Client: A phenylalanine on a loop stands out at this site, with helices on either side. The target is a hemerythrin-like metal-binding protein, and the binder is a 92-residue helical minibinder.

The target sequence is: MALMVWNDKFSVGVKELDDHHKKLVALVNELHDAMKVGKTKEIMDDIIARLTDYTKFHFLAEEKYMVKYSYPQYTQHKLEHDKFTEKVLQFQKDLKDGKFAISMEIMTFLKDWLINHISGSDKKYGPFFNEHGLK

The starting binder is: MSRREAEAALAEVERIDVALALAMVEDDERAGERAERQFIRALRRLRRLYRRYEGEGTARVRRLGRIIRKSEWLLRPARRHIRRMRAIRAAQ

Computed backbone of the complex, before any changes:
Amino acid sequence: MALMVWNDKFSVGVKELDDHHKKLVALVNELHDAMKVGKTKEIMDDIIARLTDYTKFHFLAEEKYMVKYSYPQYTQHKLEHDKFTEKVLQFQKDLKDGKFAISMEIMTFLKDWLINHISGSDKKYGPFFNEHGLK
Amino acid sequence: MSRREAEAALAEVERIDVALALAMVEDDERAGERAERQFIRALRRLRRLYRRYEGEGTARVRRLGRIIRKSEWLLRPARRHIRRMRAIRAAQ
Repeated sequence: MALMVWNDKFSVGVKELDDHHKKLVALVNELHDAMKVGKTKEIMDDIIARLTDYTKFHFLAEEKYMVKYSYPQYTQHKLEHDKFTEKVLQFQKDLKDGKFAISMEIMTFLKDWLINHISGSDKKYGPFFNEHGLK
Repeated sequence: MSRREAEAALAEVERIDVALALAMVEDDERAGERAERQFIRALRRLRRLYRRYEGEGTARVRRLGRIIRKSEWLLRPARRHIRRMRAIRAAQ
């Protein structure tokens, strides 16, 4: 059973960005599934790296539209993105440095952050982007 | 302290950390409580092991000390999460 099941209430009203969010959900589910079946550290590290790379791509896409349309809450939204990026880069550094027993920290952070950001901050931009013709 | 003992200590804490991770993200209160009890039992064993070897001053013994401190650190947020799950269930 998937940890996170996409629900239409997660939609932000922009197809491209909804597709990105579905991929992020799938990557978190992949990490959870790997953890559940006891995959190696190397496999876990790879999934985390792919999640990090896709998240940066996704954030740039959101921020591009926010700048293009002069989204009023851009600075606050980008701050959330920067804090997430800083945290996952720290997780990657910790894993590379041989830190142990950080699975709880990683999983709870990723799940909690993704749900709260998509359902909260991202939902706020939907009507604004739609007013500017982005759907 | 032998290499096998040090590796077994690390592997035990890693296993319990994963069990806790799964319980917390799945909001599985019973699995969370089981993982918490496993950490408490593991801490008792690791502290006994540490006391046996603490005079050696070796890298393995220092790592065991770090494993113990990490386990203590993990237990705090685990307990908070379990309390939250209980409170949510009680409010329903």

How do they meet?

Consultant: That phenylalanine is the target's F100. Binder helices 1 and 3 both touch it, and helix 1 continues past target M104 toward M35, K36 and K111. Every structure and binding effect discussed here comes from computation, not measurement.

Client: Take D to H at position 27 of the binder. This loop aspartate forms a salt bridge with target K111.

Consultant: It is a large predicted loss. Histidine hardly reaches K111, and binder A21, M24 and V25 each lose a packing contact. Removing the charge may loosen this end of helix 1.

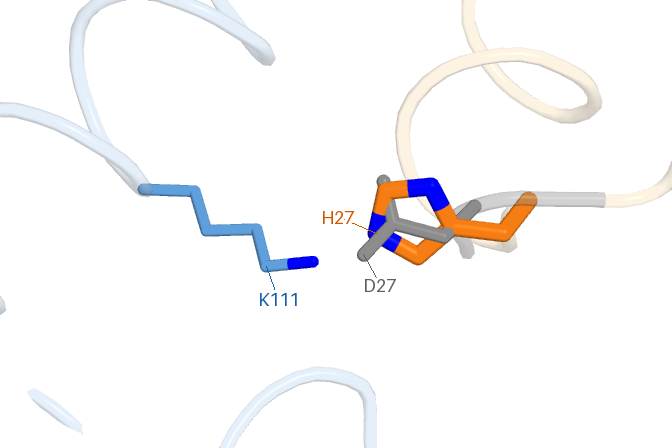
D to H at position 27 near target K111, with the old side chain gray, the new one orange and target residues blue. Each close-up shows one of several predicted models, with close polar atoms joined by dashes; the text goes by what most predictions agree on, which may be fewer bonds.

Client: What about P to L at position 77? The proline, in helix 3, only grazes target M104.

Consultant: That is predicted to be beneficial, and the mutant becomes the running best. Binder L77 and W73 now both rest against M104, although the salt bridges to target K36 and K111 disappear. Leucine probably covers the methionine better and suits a helix better than proline.

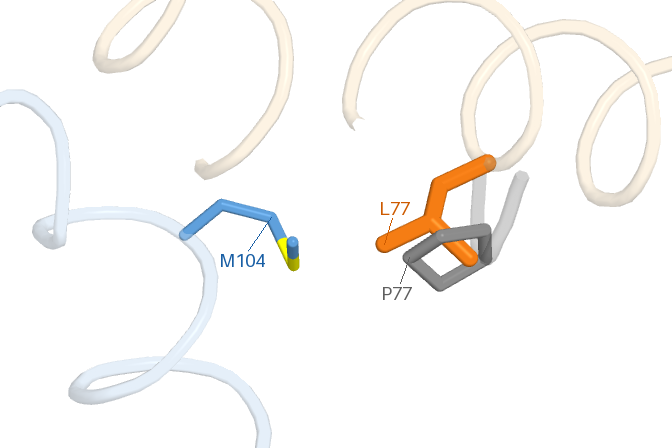
P to L at position 77, beside target M104.

Client: Keeping L77, consider L to V at position 10, D to N at position 17 and L to V at position 77. The leucines touch target F100 and M104 respectively, while D17 hydrogen-bonds to the target backbone from I102 to M104.

Consultant: This is a far poorer predicted binder, with no reliable placement on the target. Asparagine may be a weaker partner for that backbone, and the valines have less reach, but the effects cannot be separated.

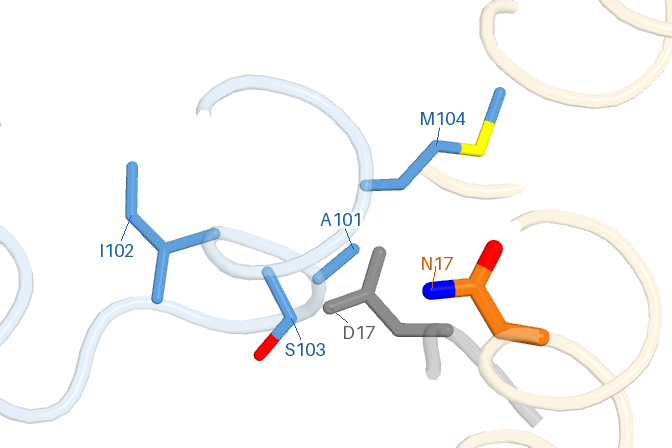
D to N at position 17, with target A101 through M104.

Client: Another mutant has E to D at position 14, K to Q at position 70 and L to H at position 77. E14 touches target F100, K70 contacts F100 and A101 and pairs with E105, and L77 covers M104.

Consultant: Together they are predicted to be strongly deleterious. D14 finds target K41, Q70 shifts toward target K99 and lacks the E105 salt bridge, and H77 only brushes M104. Losing both a charge pair and nonpolar cover is a plausible cause.

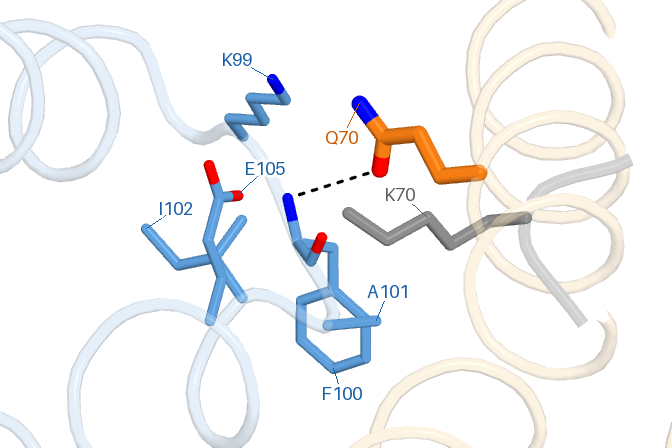
K to Q at position 70, with target K99, F100, A101 and E105.

Client: And E to D at position 14 alone, shortening the side chain that lies against target F100?

Consultant: That is predicted to be neutral, so the running best keeps E14. Aspartate trades the F100 contact for a hydrogen bond to the target's A101 backbone. The previous loss therefore probably involves position 70, position 77 or the combination.

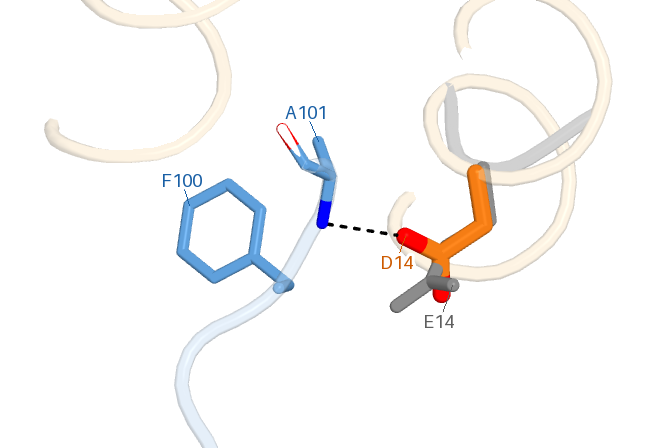
E to D at position 14, near target F100 and A101.

Client: Suppose we combine E to F at position 14, L to M at position 20 and K to M at position 70. On the target, the originals touch F100, M104 and the F100, A101 and E105 group, respectively.

Consultant: The predicted loss is large. F14 meets target K41 and M44 instead of F100, M20 stays on M104, and M70 has neither the A101 hydrogen bond nor the E105 salt bridge. The binder seems to shift, though no single mutation can be blamed.

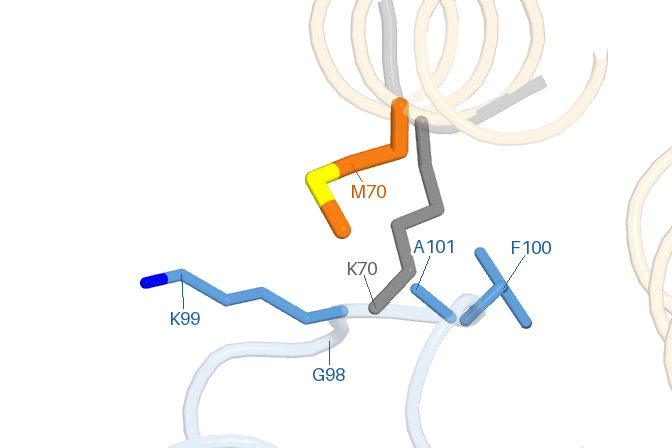
K to M at position 70 near target G98 through A101, with the old binder laid onto the new pose.

Client: How about L to M at position 20, A to L at position 21 and I to L at position 67? L20 and A21 sit against target M104, and I67 against F100.

Consultant: That mutant is a much poorer predicted binder and has no dependable bound arrangement. Leucine may be too big for the space alanine occupies, but it is only one of three changes.

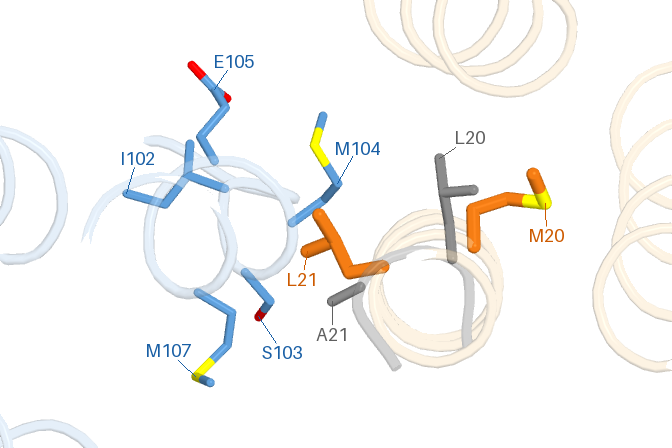
A to L at position 21 and L to M at position 20, laid onto the earlier pose near target S103, M104 and M107.

Client: What does D to V at position 17 do alone? The aspartate hydrogen-bonds to target S103 and the backbone of I102 through M104.

Consultant: It is predicted to be highly deleterious, leaving the binder's placement uncertain. Aspartate probably caps the start of the target helix by accepting hydrogen bonds from exposed backbone NH groups. A valine side chain cannot do that.

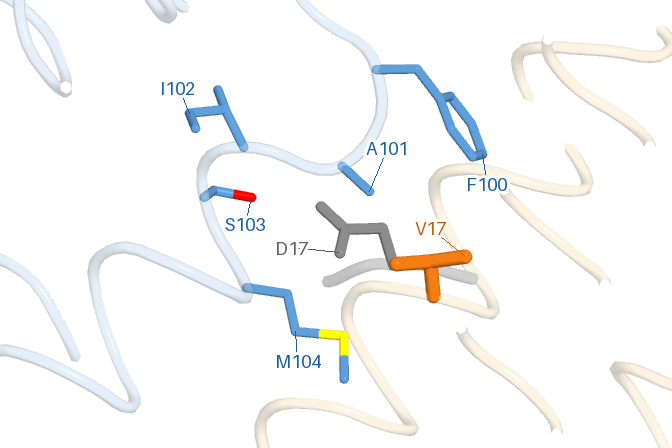
D to V at position 17, with target F100 through M104.

Client: Next is V to Y at position 13, where the valine just skims target A101.

Consultant: A large predicted loss follows, and no convincing complex emerges. A light contact need not mean spare room, and tyrosine may crowd the target loop.

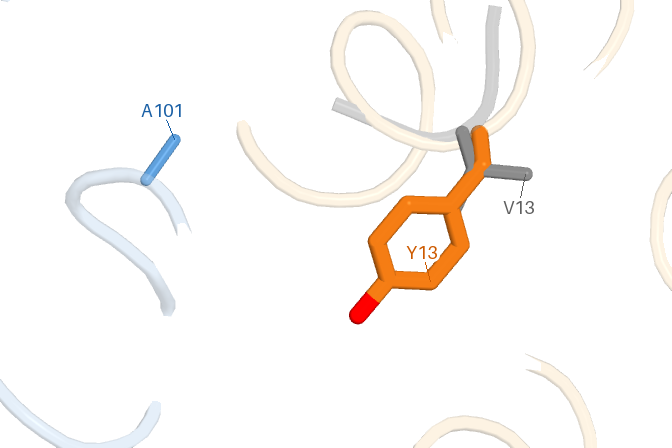
V to Y at position 13, beside target A101.

Client: And V to F at position 13, next to that same A101?

Consultant: This too is a far poorer predicted binder. The ring does reach target F100, but binder V18, V25 and R66 lose their packing on target M35, K111 and F100, respectively. Since both aromatics fare badly, bulk is a likelier problem than tyrosine's hydroxyl.

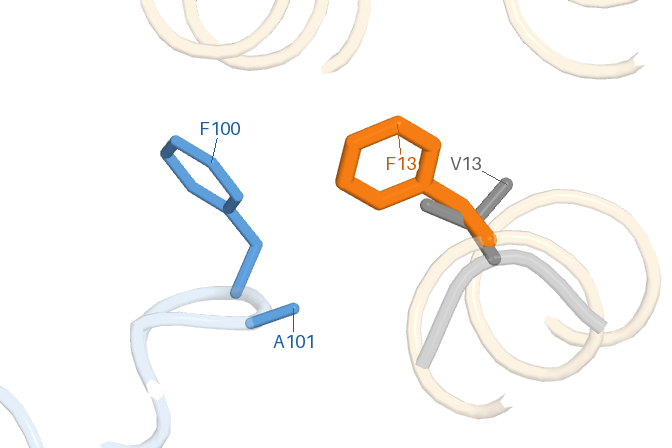
V to F at position 13, with target F100 and A101.

Client: Binder L22 lies against target M35 and K36. What happens with L to F at position 22?

Consultant: The mutation is predicted to be strongly deleterious. Phenylalanine adds a contact with target H32, but binder V18 leaves M35 and binder K70 loses its hydrogen bond to A101. The ring may wedge the binder out of position.

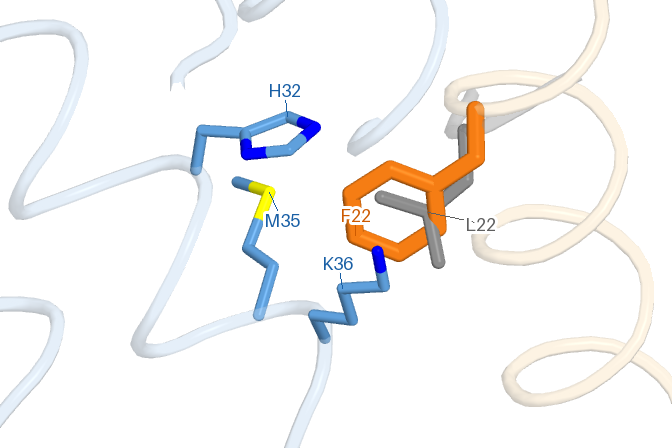
L to F at position 22, with target H32, M35 and K36.

Client: Consider K to Y at position 70. The lysine touches target F100 and A101 and forms a salt bridge with E105.

Consultant: That gives a predicted loss. Tyrosine keeps the loop contacts and adds target K99, but the salt bridge goes, and binder W73 comes off M104. Every replacement here gives up the E105 pairing, which suggests the positive charge matters.

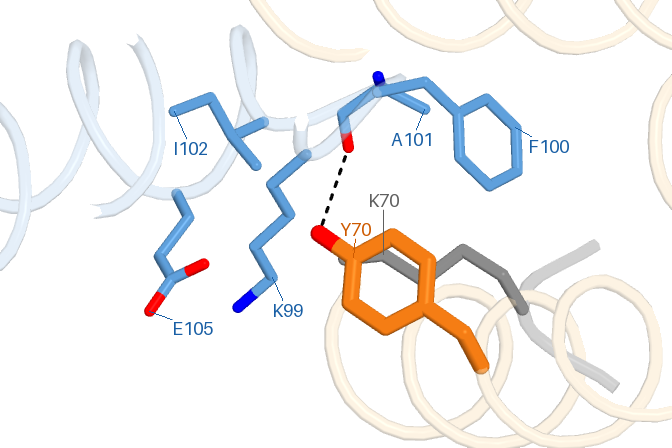
K to Y at position 70, with target K99, F100, A101 and E105.

Client: What of A to V at position 35, R to M at position 63 and I to M at position 67? Binder A35, in helix 2, has no steady target contact, R63 grazes target G98, and I67 touches F100.

Consultant: This is a better predicted binder, and all three join L77 in the running best. M63 and M67 both lie against target F100, as does binder V13, and binder E26 regains its salt bridge with K36. V35 still makes no steady contact. Flexible, nonpolar methionines probably fit well around the ring, though this mutant alone cannot assign credit.

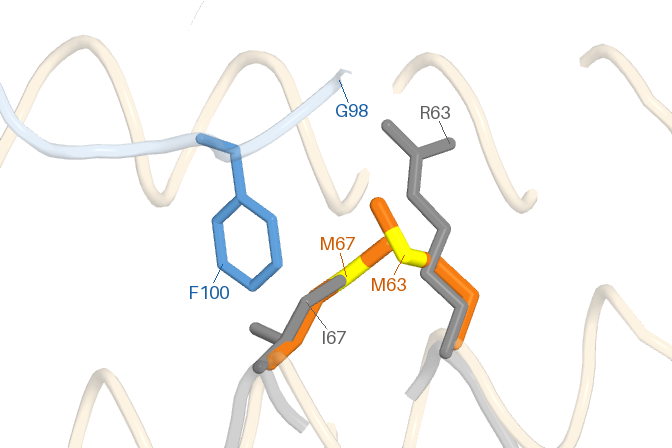
I to M at position 67 and R to M at position 63, near target G98 and F100.

Client: From there, take A to G at position 21, L to F at position 22 and E to D at position 26. A21 touches target M104 and M107, L22 touches M35 and K36, and E26 bonds with H32 and K36.

Consultant: The predicted loss is large, with no trustworthy pose. F22 is already costly alone in the earlier design. Glycine may also weaken the helix, and aspartate may fall short of glutamate's partners.

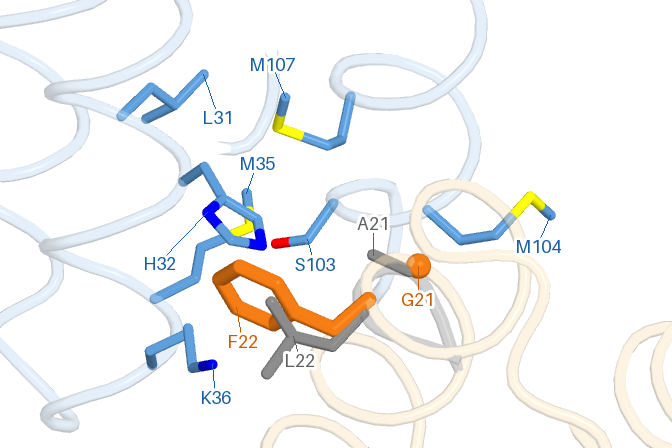
L to F at position 22 and A to G at position 21, laid onto the earlier pose near target M35, K36, M104 and M107.

Client: Now E to Q at position 26, M to Q at position 63 and W to Y at position 73. Their present target partners are H32 and K36 for E26, F100 for M63, and M104 and E105 for W73.

Consultant: The set is predicted to be very deleterious. Q26 keeps the H32 hydrogen bond but not the salt bridge, Q63 still meets F100, and Y73 leaves M104 and scarcely reaches E105. Lost charge and reduced nonpolar cover may both contribute.

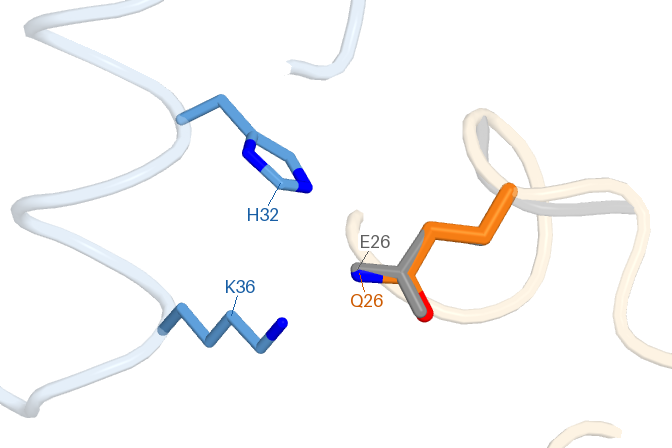
E to Q at position 26, with target H32 and K36.

Client: What about M to R at position 63, putting the starting residue back where methionine touches target F100?

Consultant: The reversion is a poorer predicted binder. Arginine touches F100 and even hydrogen-bonds to the target's G98 backbone, but an uncharged side chain apparently suits this spot better. This isolates a contribution from M63, which stays.

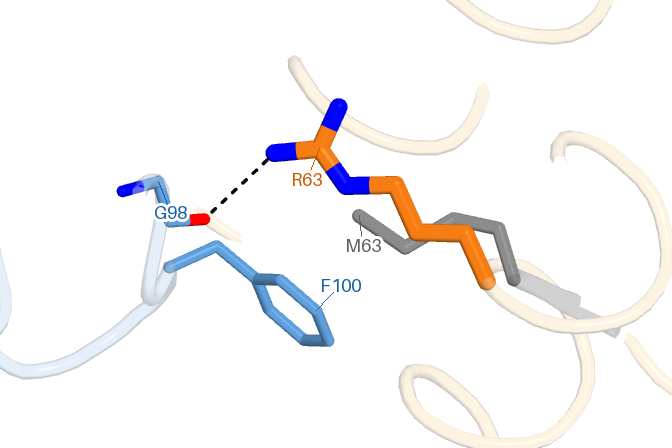
M to R at position 63, near target G98 and F100.

Client: And L to S at position 20? The leucine rests on target M104.

Consultant: It comes out as a predicted loss. Serine still touches M104, and binder V25 and D27 gain polar contacts with target K111. A small polar side chain probably buries the methionine less well than leucine does.

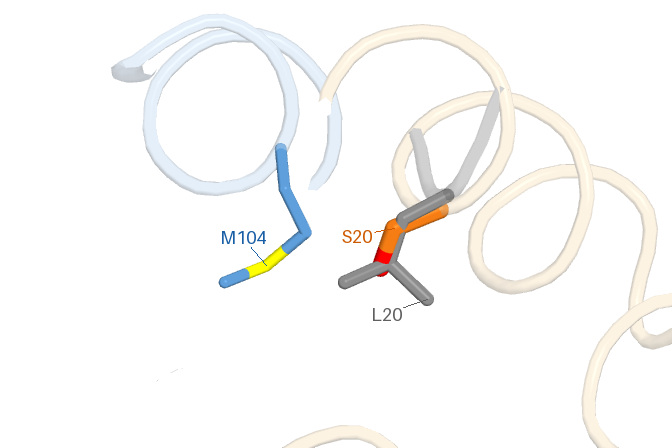
L to S at position 20, beside target M104.

Client: Consider D to W at position 17, L to Y at position 20 and M to Q at position 24. D17 holds the target backbone at I102 through M104, L20 touches M104, and M24 touches M104 and T108.

Consultant: The result is a much poorer predicted binder, without a well-defined complex. As with valine at position 17, losing the aspartate's hydrogen bonds could be enough, though the other mutations may add to the harm.

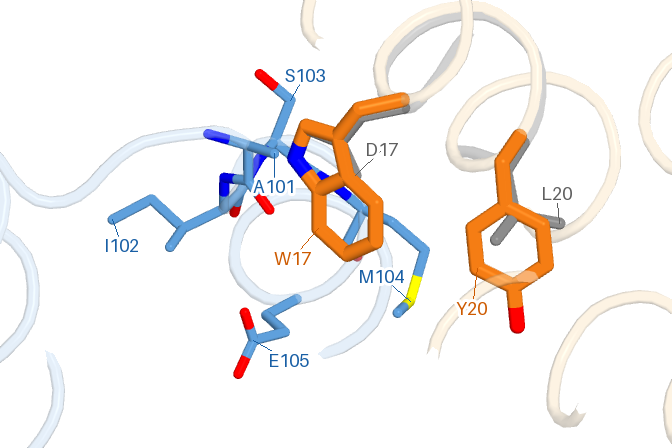
D to W at position 17 and L to Y at position 20, laid onto the earlier pose near target A101 through E105.

Client: How does L to R at position 22 fare, replacing the leucine against target M35 and K36?

Consultant: It is predicted to be severely deleterious, and the binder cannot be placed with confidence. Arginine would bring a positive charge close to K36 and probably match the nonpolar M35 poorly.

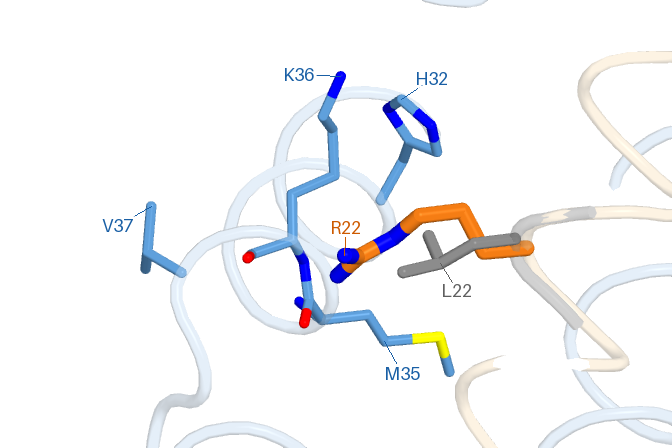
L to R at position 22, laid onto the earlier pose near target H32, M35, K36 and V37.

Client: Which design is best overall?

Consultant: The one carrying A to V at position 35, R to M at position 63, I to M at position 67 and P to L at position 77. It is a far better predicted binder than the start, and its interface is modelled with confidence.

Its sequence is: MSRREAEAALAEVERIDVALALAMVEDDERAGERVERQFIRALRRLRRLYRRYEGEGTARVRMLGRMIRKSEWLLRLARRHIRRMRAIRAAQ

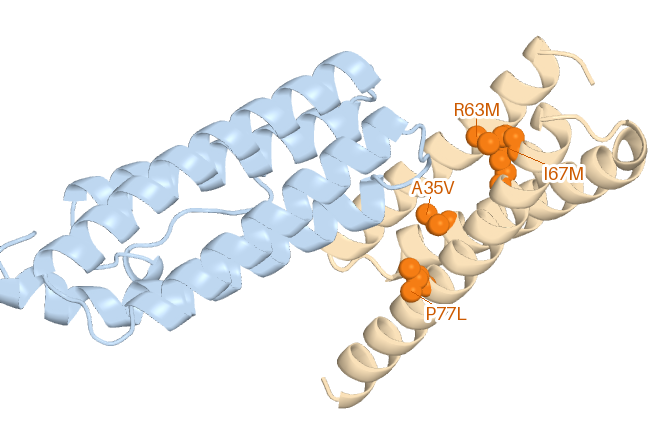
The whole final complex, with the target pale blue, the binder pale orange and side chains that differ from the start as orange spheres.

Client: So what does this target want from a binder?

Consultant: The predictions favor nonpolar cover for target F100 and M104. Binder L10, V13, M63 and M67 gather around F100, while L20, A21, M24, W73 and L77 surround M104. Single mutations support methionine at 63 and leucine at 20 and 77. The favored polar anchors are aspartate at 17 for the target backbone and lysine at 70 for target E105. Glutamate at 26 suits target H32 and K36, though it is never changed alone, and position 14 accepts either acid.

The predictions argue against aromatics at 13, a ring or positive charge in place of leucine at 22, histidine at 27 and, less certainly, resizing alanine at 21. They favor added contacts that leave helix 1 seated and keep the binder's D17 and K70 anchors intact.